Designing a small binder for a bacteriocin immunity protein

The target is a bacteriocin immunity protein from Lacticaseibacillus, or possibly one domain of it. The site is a helix face and the loops around it, including the chain's tail.

Target sequence: MPKDTDYYQHISQLVSTALNDPDIAADQHLVALLRKVDAAAADNQKFYDDRRKFQPTVSLYALEHHNKVPAELLDLLKYVDTPNSWSGF

The starting binder is a helical miniprotein of 92 residues: SYVDEAIRILKELLNAIRSGRLSDPAEIRRRLARAFRALMRSSSPAAKFILRYAKGLINELDALAEKGYASDDDLDLIMRLLEIEIKILENN

Predicted structure:
Amino acid sequence: MPKDTDYYQHISQLVSTALNDPDIAADQHLVALLRKVDAAAADNQKFYDDRRKFQPTVSLYALEHHNKVPAELLDLLKYVDTPNSWSGF
Amino acid sequence: SYVDEAIRILKELLNAIRSGRLSDPAEIRRRLARAFRALMRSSSPAAKFILRYAKGLINELDALAEKGYASDDDLDLIMRLLEIEIKILENN
């Protein structure tokens, strides 16, 4: 409980830094997800990615940019909750 | 080659989605998994790069299959990923 404000302020800072990147800002799907993460953080909540869109959207960015992914995006993956899933193939 | 097999599967999948012949996320997931298994047999750097990011897309397809429906927005993201993956494989 005492660390919740600092924790969510950090998430909001990561989102703000990521959105300052022009390549990220040009990706409407990624911007929309980042704004949801920020909105949840403003409400002292982790974003719950029930549709499991965050990882594939970051994956698309990484594939399109030759794996040059800003550290802020990679860090944000740690702060997004997803439903339990099995991903074997 | 395993890469050529994966390209064929990915292209057929992309065409089926684009044409509206396929929107069932469970079937999309099955075909995509076949392509990724072929890529797992390859030593190609392009295959390894694509496989690094395979988990997220498979997990999204599992969520869509549980829901029983993929929206147009869901299919757009899948098609964009298929397009770039084919491009990466063909350029290596």

Its second and third helices surround the target's Phe89, while its third and fourth lie against the target helix bearing Pro56, Leu60 and Leu63. All structures and binding outcomes here are computed predictions, not measurements. Each round makes substitutions in the parent, the best binder so far.

Is the binder predicted to bind better with glutamate 66 to glutamine and isoleucine 88 to tryptophan? No, worse. Ile88 packs against the target's Leu63, Glu66 has no steady partner, and the variant cannot be placed reliably. Tryptophan may be too bulky, but neither substitution is tested alone.

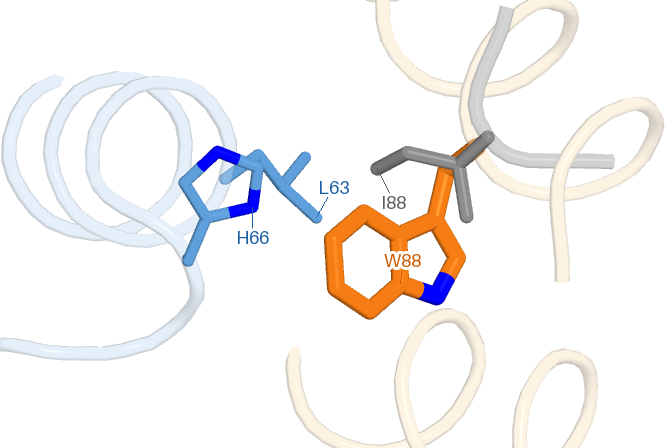
Isoleucine 88 to tryptophan near target Leu63 and His66, with the old side chain gray, the new one orange and target residues blue. Only one of the repeated predictions is pictured each time, with dashes for its possible hydrogen bonds; the text goes by what most predictions agree on, which may be fewer bonds.

True or false: with tyrosine 53 to asparagine, predicted binding falls below the parent's. True. Tyr53 lies across the target's Ser59, Ala62 and Leu63 and hydrogen-bonds to its Asn67. The variant has no dependable pose, perhaps because asparagine is too short to cover that patch.

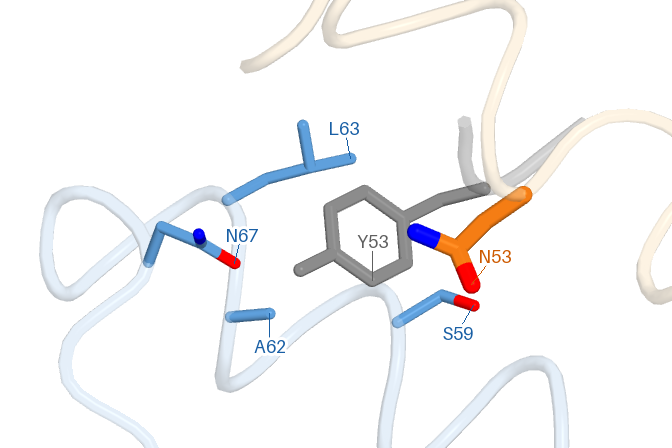
Tyrosine 53 to asparagine, laid onto the parent's pose, with target Ser59, Ala62, Leu63 and Asn67.

Is asparagine 59 to aspartate favourable or unfavourable for predicted binding? Unfavourable. Asn59 makes a backbone hydrogen bond with the target's Arg52, and the variant's placement is uncertain. Aspartate could keep such a bond, so the contacts leave this unexplained.

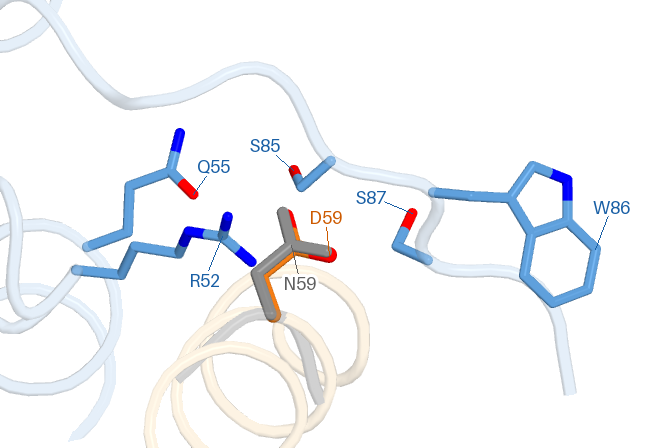
Asparagine 59 to aspartate, laid onto the parent's pose, near target Arg52, Gln55 and Ser87.

Where does predicted binding rank with arginine 37 to valine, isoleucine 50 to glutamine, leucine 57 to isoleucine and isoleucine 88 to glutamate? Below the parent's, with no convincing pose. In the parent, Arg37 packs against the target's Phe89 and Ile88 against its Leu63, while the other two only graze the target. Losing nonpolar cover may be the cost.

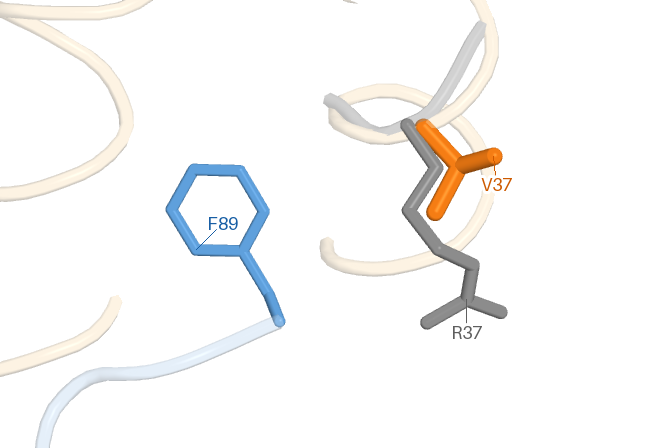
Arginine 37 to valine, laid onto the parent's pose, beside target Phe89.

Is aspartate 62 to glutamine expected to reinforce the interaction? No, it likely undermines it, leaving no trustworthy pose. Asp62 only brushes the target's Arg52 and Ser87, though its negative charge may suit that neighbourhood.

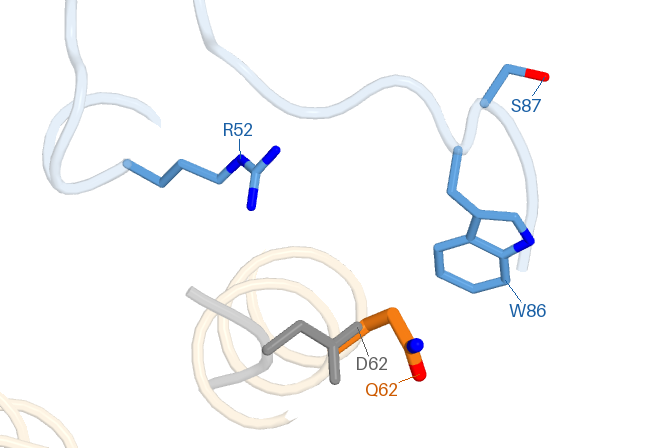
Aspartate 62 to glutamine near target Arg52, Trp86 and Ser87.

Does modelled binding improve with phenylalanine 49 to glutamate and leucine 81 to histidine? Yes, and this becomes the parent. Like leucine, His81 packs against the target's Leu60, but it also reaches Ser59 and hydrogen-bonds to the backbone of Pro56. Glu49 keeps the target's Leu63 but gives up packing on its His66 and Asn67. The new bond may help, though the credit cannot be divided.

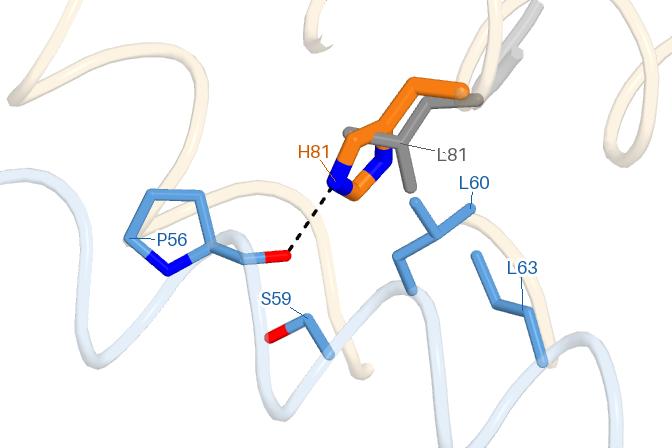
Leucine 81 to histidine among target Pro56, Ser59, Leu60 and Leu63.

True or false: glycine 56 to isoleucine, aspartate 74 to threonine, aspartate 76 to valine and histidine 81 to valine together weaken predicted binding. True, greatly, and no reliable pose emerges. The substitutions remove Asp74's salt bridge to target Lys53, Asp76's hydrogen bond to target His29 and His81's bond to the target backbone. Any of these losses, or added bulk at position 56, could contribute.

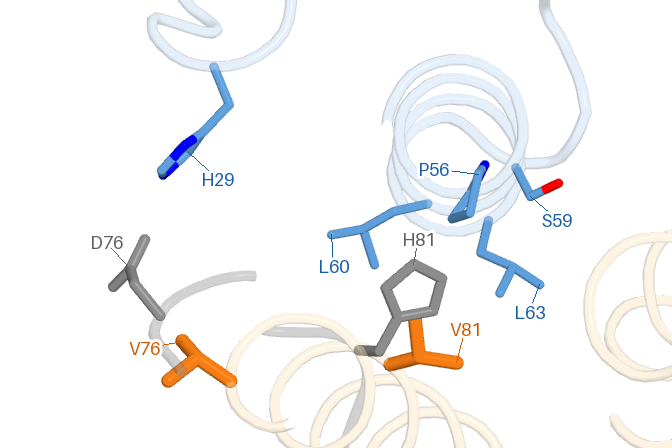
Histidine 81 to valine and aspartate 76 to valine, with target His29, Pro56, Ser59 and Leu60.

Do leucine 51 to alanine, tyrosine 53 to arginine, lysine 55 to methionine and arginine 80 to glutamate favour predicted binding? They are strongly unfavourable, and the pose is unresolved. In the parent, Leu51 and Lys55 rest on the target's Phe89 and Trp86, and Tyr53 covers its helix. Arg80 forms salt bridges with the target's Asp27 and Glu64, which glutamate would plausibly repel.

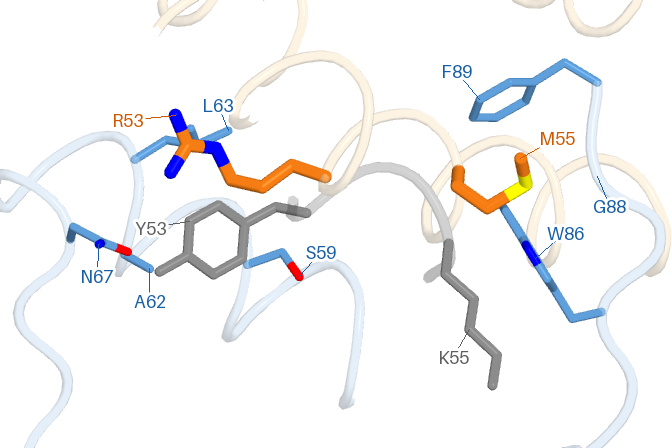
Tyrosine 53 to arginine and lysine 55 to methionine, laid onto the parent's pose, with target Leu63, Asn67 and Trp86.

How does tyrosine 53 to arginine alone rank in predicted binding? Below the parent. Arginine still reaches the target's Ser59, Ala62 and Leu63 and hydrogen-bonds to its Asn67, but binder Leu51 leaves target Phe89. With both asparagine and arginine faring worse, the flat aromatic ring seems to matter.

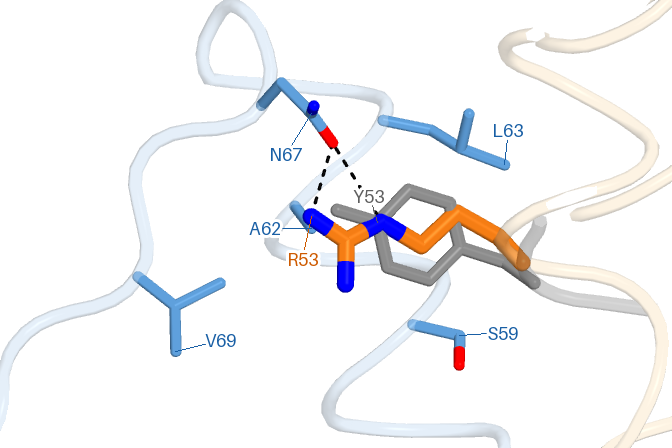
Tyrosine 53 to arginine against target Ser59, Ala62, Leu63 and Asn67.

Is isoleucine 84 to serine expected to strengthen the interaction? No, it likely weakens it. Ile84 packs against the target's Leu63 and Glu64, which small, polar serine hardly reaches, and binder Leu77 loses target Pro56. A well-fitting hydrophobic side chain seems preferred.

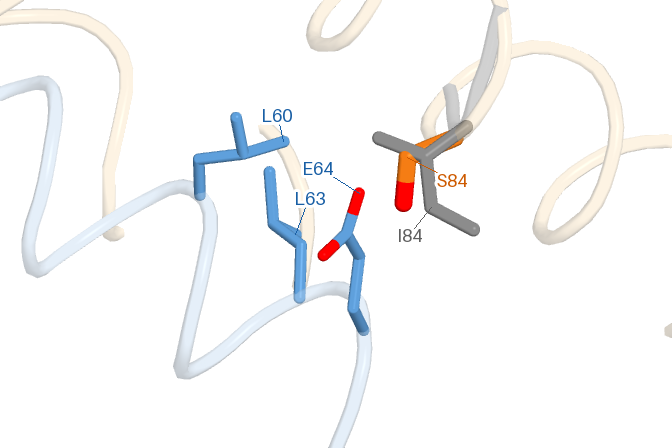
Isoleucine 84 to serine near target Leu60, Leu63 and Glu64.

Is binding predicted to be better with aspartate 62 to serine? No, worse. In this parent Asp62 hydrogen-bonds to the target's Ser87, whereas serine finds no lasting partner. The binder's second helix also loses contacts with target Gly88 and Phe89. Given the glutamine result too, aspartate may help hold the target's tail.

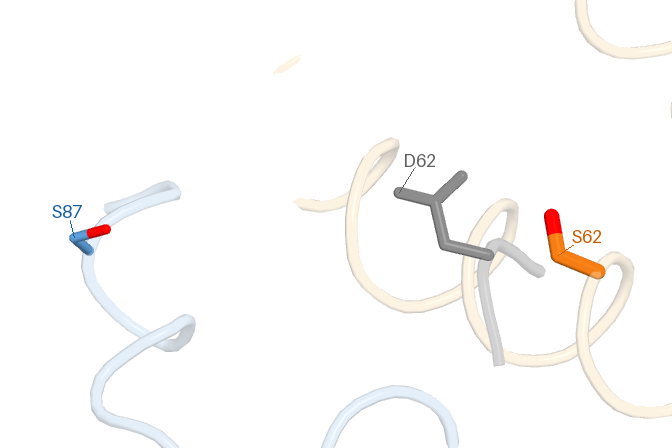
Aspartate 62 to serine beside target Ser87.

True or false: alanine 63 to isoleucine lowers predicted binding. False; it improves, and the substitution is carried forward. Alanine packs against the target's Arg52, and isoleucine also reaches its Pro83, probably filling spare room between the loops.

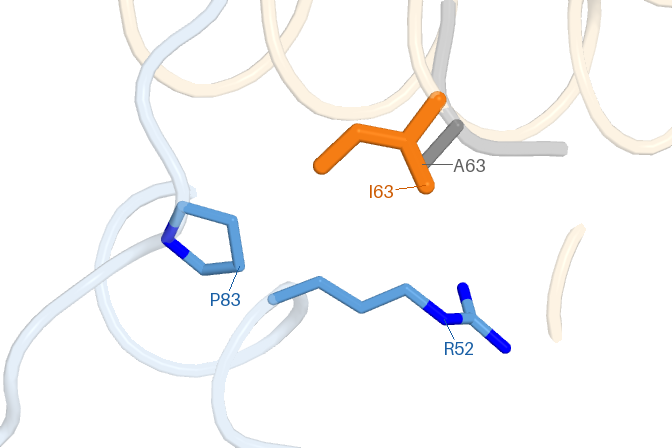
Alanine 63 to isoleucine with target Arg52 and Pro83.

Is glycine 56 to proline favourable or unfavourable for modelled binding? Unfavourable. Proline packs against the target's Gln55 and Pro56, which glycine only skims. However, binder Leu77 loses target Pro56, and binder Lys67 nears the like-charged target Arg51. These shifts may outweigh the gain.

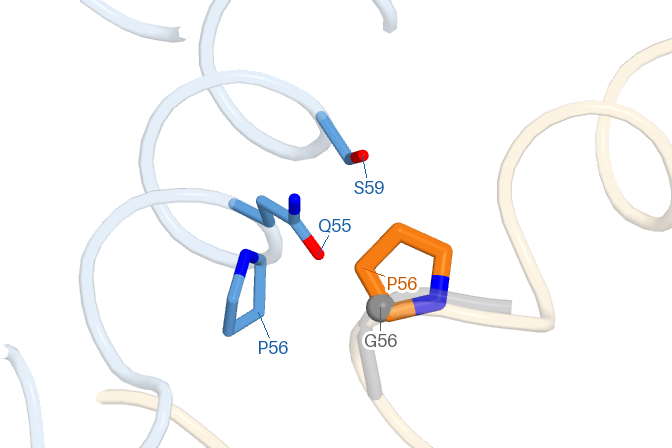
Glycine 56 to proline near target Gln55, Pro56 and Ser59.

Where does glutamate 60 to glutamine rank in predicted binding? Above the parent, which it replaces. Glutamine keeps the packing on target Pro56 but gives up a salt bridge to target Arg52. Meanwhile binder Asn59 packs on that arginine and hydrogen-bonds to target Ser87, and binder Ile63 gains target Ser85. A neutral residue may let these neighbours settle better.

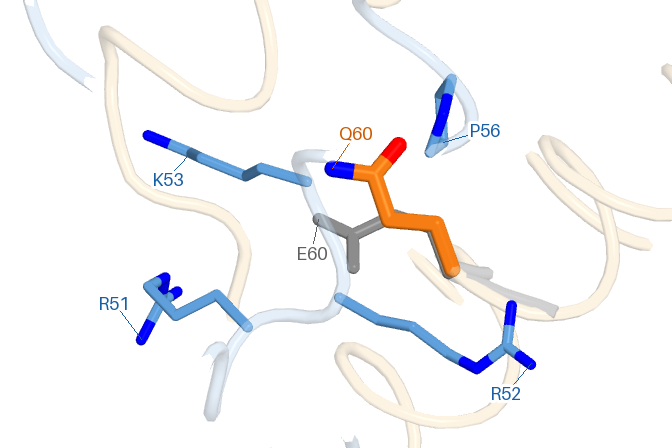
Glutamate 60 to glutamine among target Arg51, Arg52, Lys53 and Pro56.

Is glutamate 49 to leucine expected to reinforce the interaction? No, it likely leaves it much as it is, so the parent stays. Both side chains pack against the target's Leu63 and Asn67, suggesting that charge matters little here.

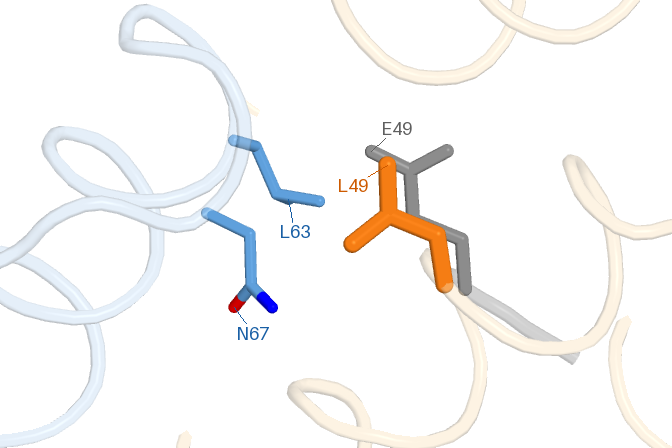
Glutamate 49 to leucine beside target Leu63 and Asn67.

Does predicted binding improve with alanine 33 to glutamine, arginine 37 to glutamate, tyrosine 69 to arginine and isoleucine 84 to phenylalanine? No, it worsens. Position 37 loses the target's Phe89, and position 33 its faint contact there. Arg69 loses tyrosine's hydrogen bond and packing with target Arg51, while Phe84 keeps isoleucine's partners. The lost contacts are plausible causes, but none is isolated.

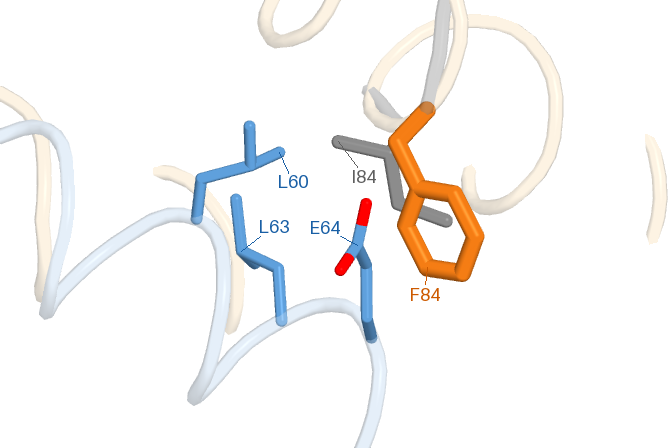
Isoleucine 84 to phenylalanine with target Leu60, Leu63 and Glu64.

True or false: with isoleucine 58 to leucine, the binder is predicted to bind less well. False; it does about as well, and the parent is retained. Leucine drops isoleucine's packing on target Ser87 and Phe89. New contacts elsewhere, such as binder Leu77 on target Lys53, may compensate.

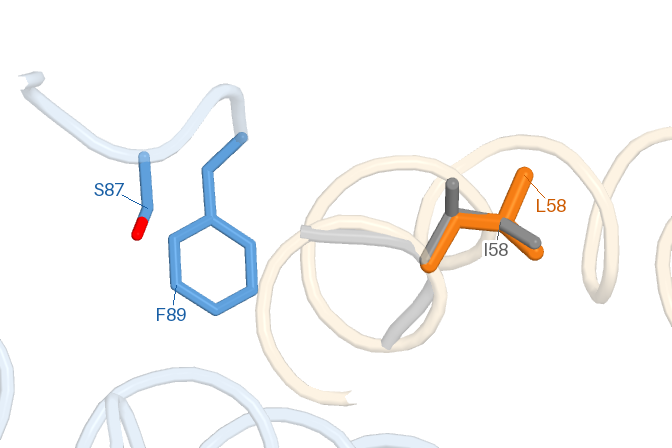
Isoleucine 58 to leucine near target Ser87 and Phe89.

Are isoleucine 63 to tyrosine and arginine 80 to asparagine favourable for predicted binding? Together they look neutral and are not kept. Tyr63 gives up the target's Pro83 and Ser85 but hydrogen-bonds to its Arg51. Asn80 still touches target Leu60 but loses the salt bridges to Asp27 and Glu64. Gains and losses may cancel.

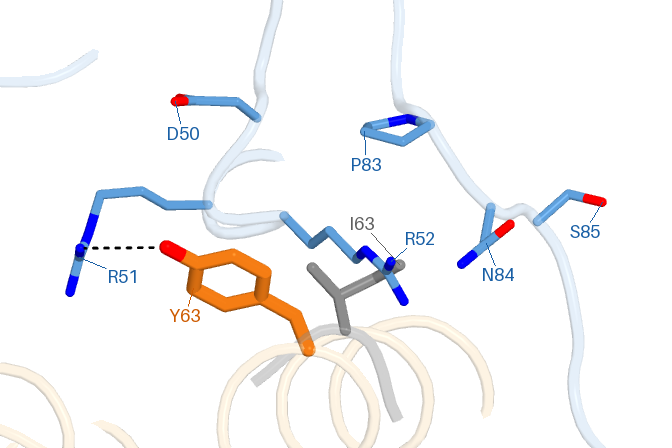
Isoleucine 63 to tyrosine among target Arg51, Arg52, Pro83 and Ser85.

How does predicted binding rank with glycine 56 to proline, glutamate 66 to lysine, serine 71 to threonine and asparagine 92 to aspartate? Above the parent's, and all four are kept. Proline again packs against the target's Gln55 and Pro56, this time with binder Leu77 holding its place. Lys66 just grazes target Asn84, Thr71 skims target Arg51 as serine did, and position 92 still has no steady partner. Proline alone hurt an earlier parent, so the gain may depend on Gln60 or the accompanying substitutions.

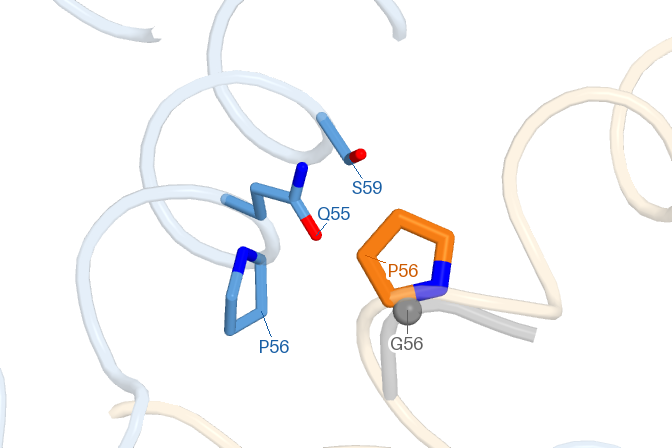
Glycine 56 to proline against target Gln55, Pro56 and Ser59.

This design is the best overall, predicted to bind far better than the start, with a confidently modelled interface. It carries Glu49, Pro56, Gln60, Ile63, Lys66, Thr71, His81 and Asp92.

Final sequence: SYVDEAIRILKELLNAIRSGRLSDPAEIRRRLARAFRALMRSSSPAAKEILRYAKPLINQLDILAKKGYATDDDLDLIMRHLEIEIKILEND

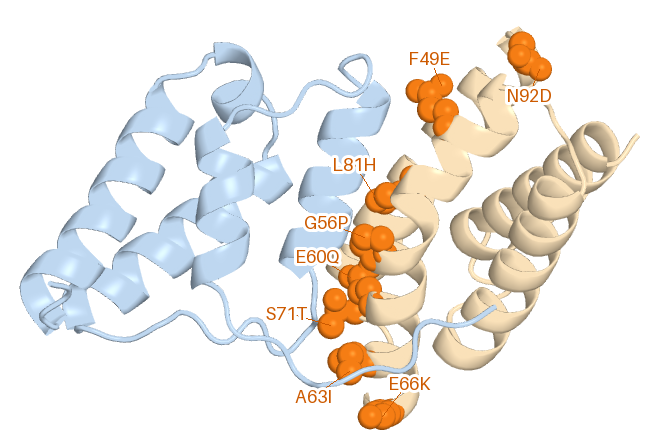
The final complex, with the target pale blue, the binder pale orange and side chains that differ from the start as orange spheres.

The predictions favour a binder that covers the target's helix with aromatic Tyr53 and hydrophobic Ile84 and Ile88, while His81 bonds to the backbone. The best model surrounds the target's Phe89 with binder Phe36, Arg37, Met40, Leu51, Ala54 and Ile58. Near the target's Arg52, the binder does best with neutral amides at 59 and 60, aspartate at 62 and isoleucine rather than alanine at 63. At the rim, binder Asp73 and Asp74 meet target Lys53, and binder Arg80 meets target Asp27 and Glu64, although those last bridges can be traded away. Binder positions 49 and 58 tolerate leucine, and proline at 56 depends on context. The predictions argue against replacing Tyr53 or Asp62, shrinking Ile84, or assuming that an acid near the target's Arg52 must help.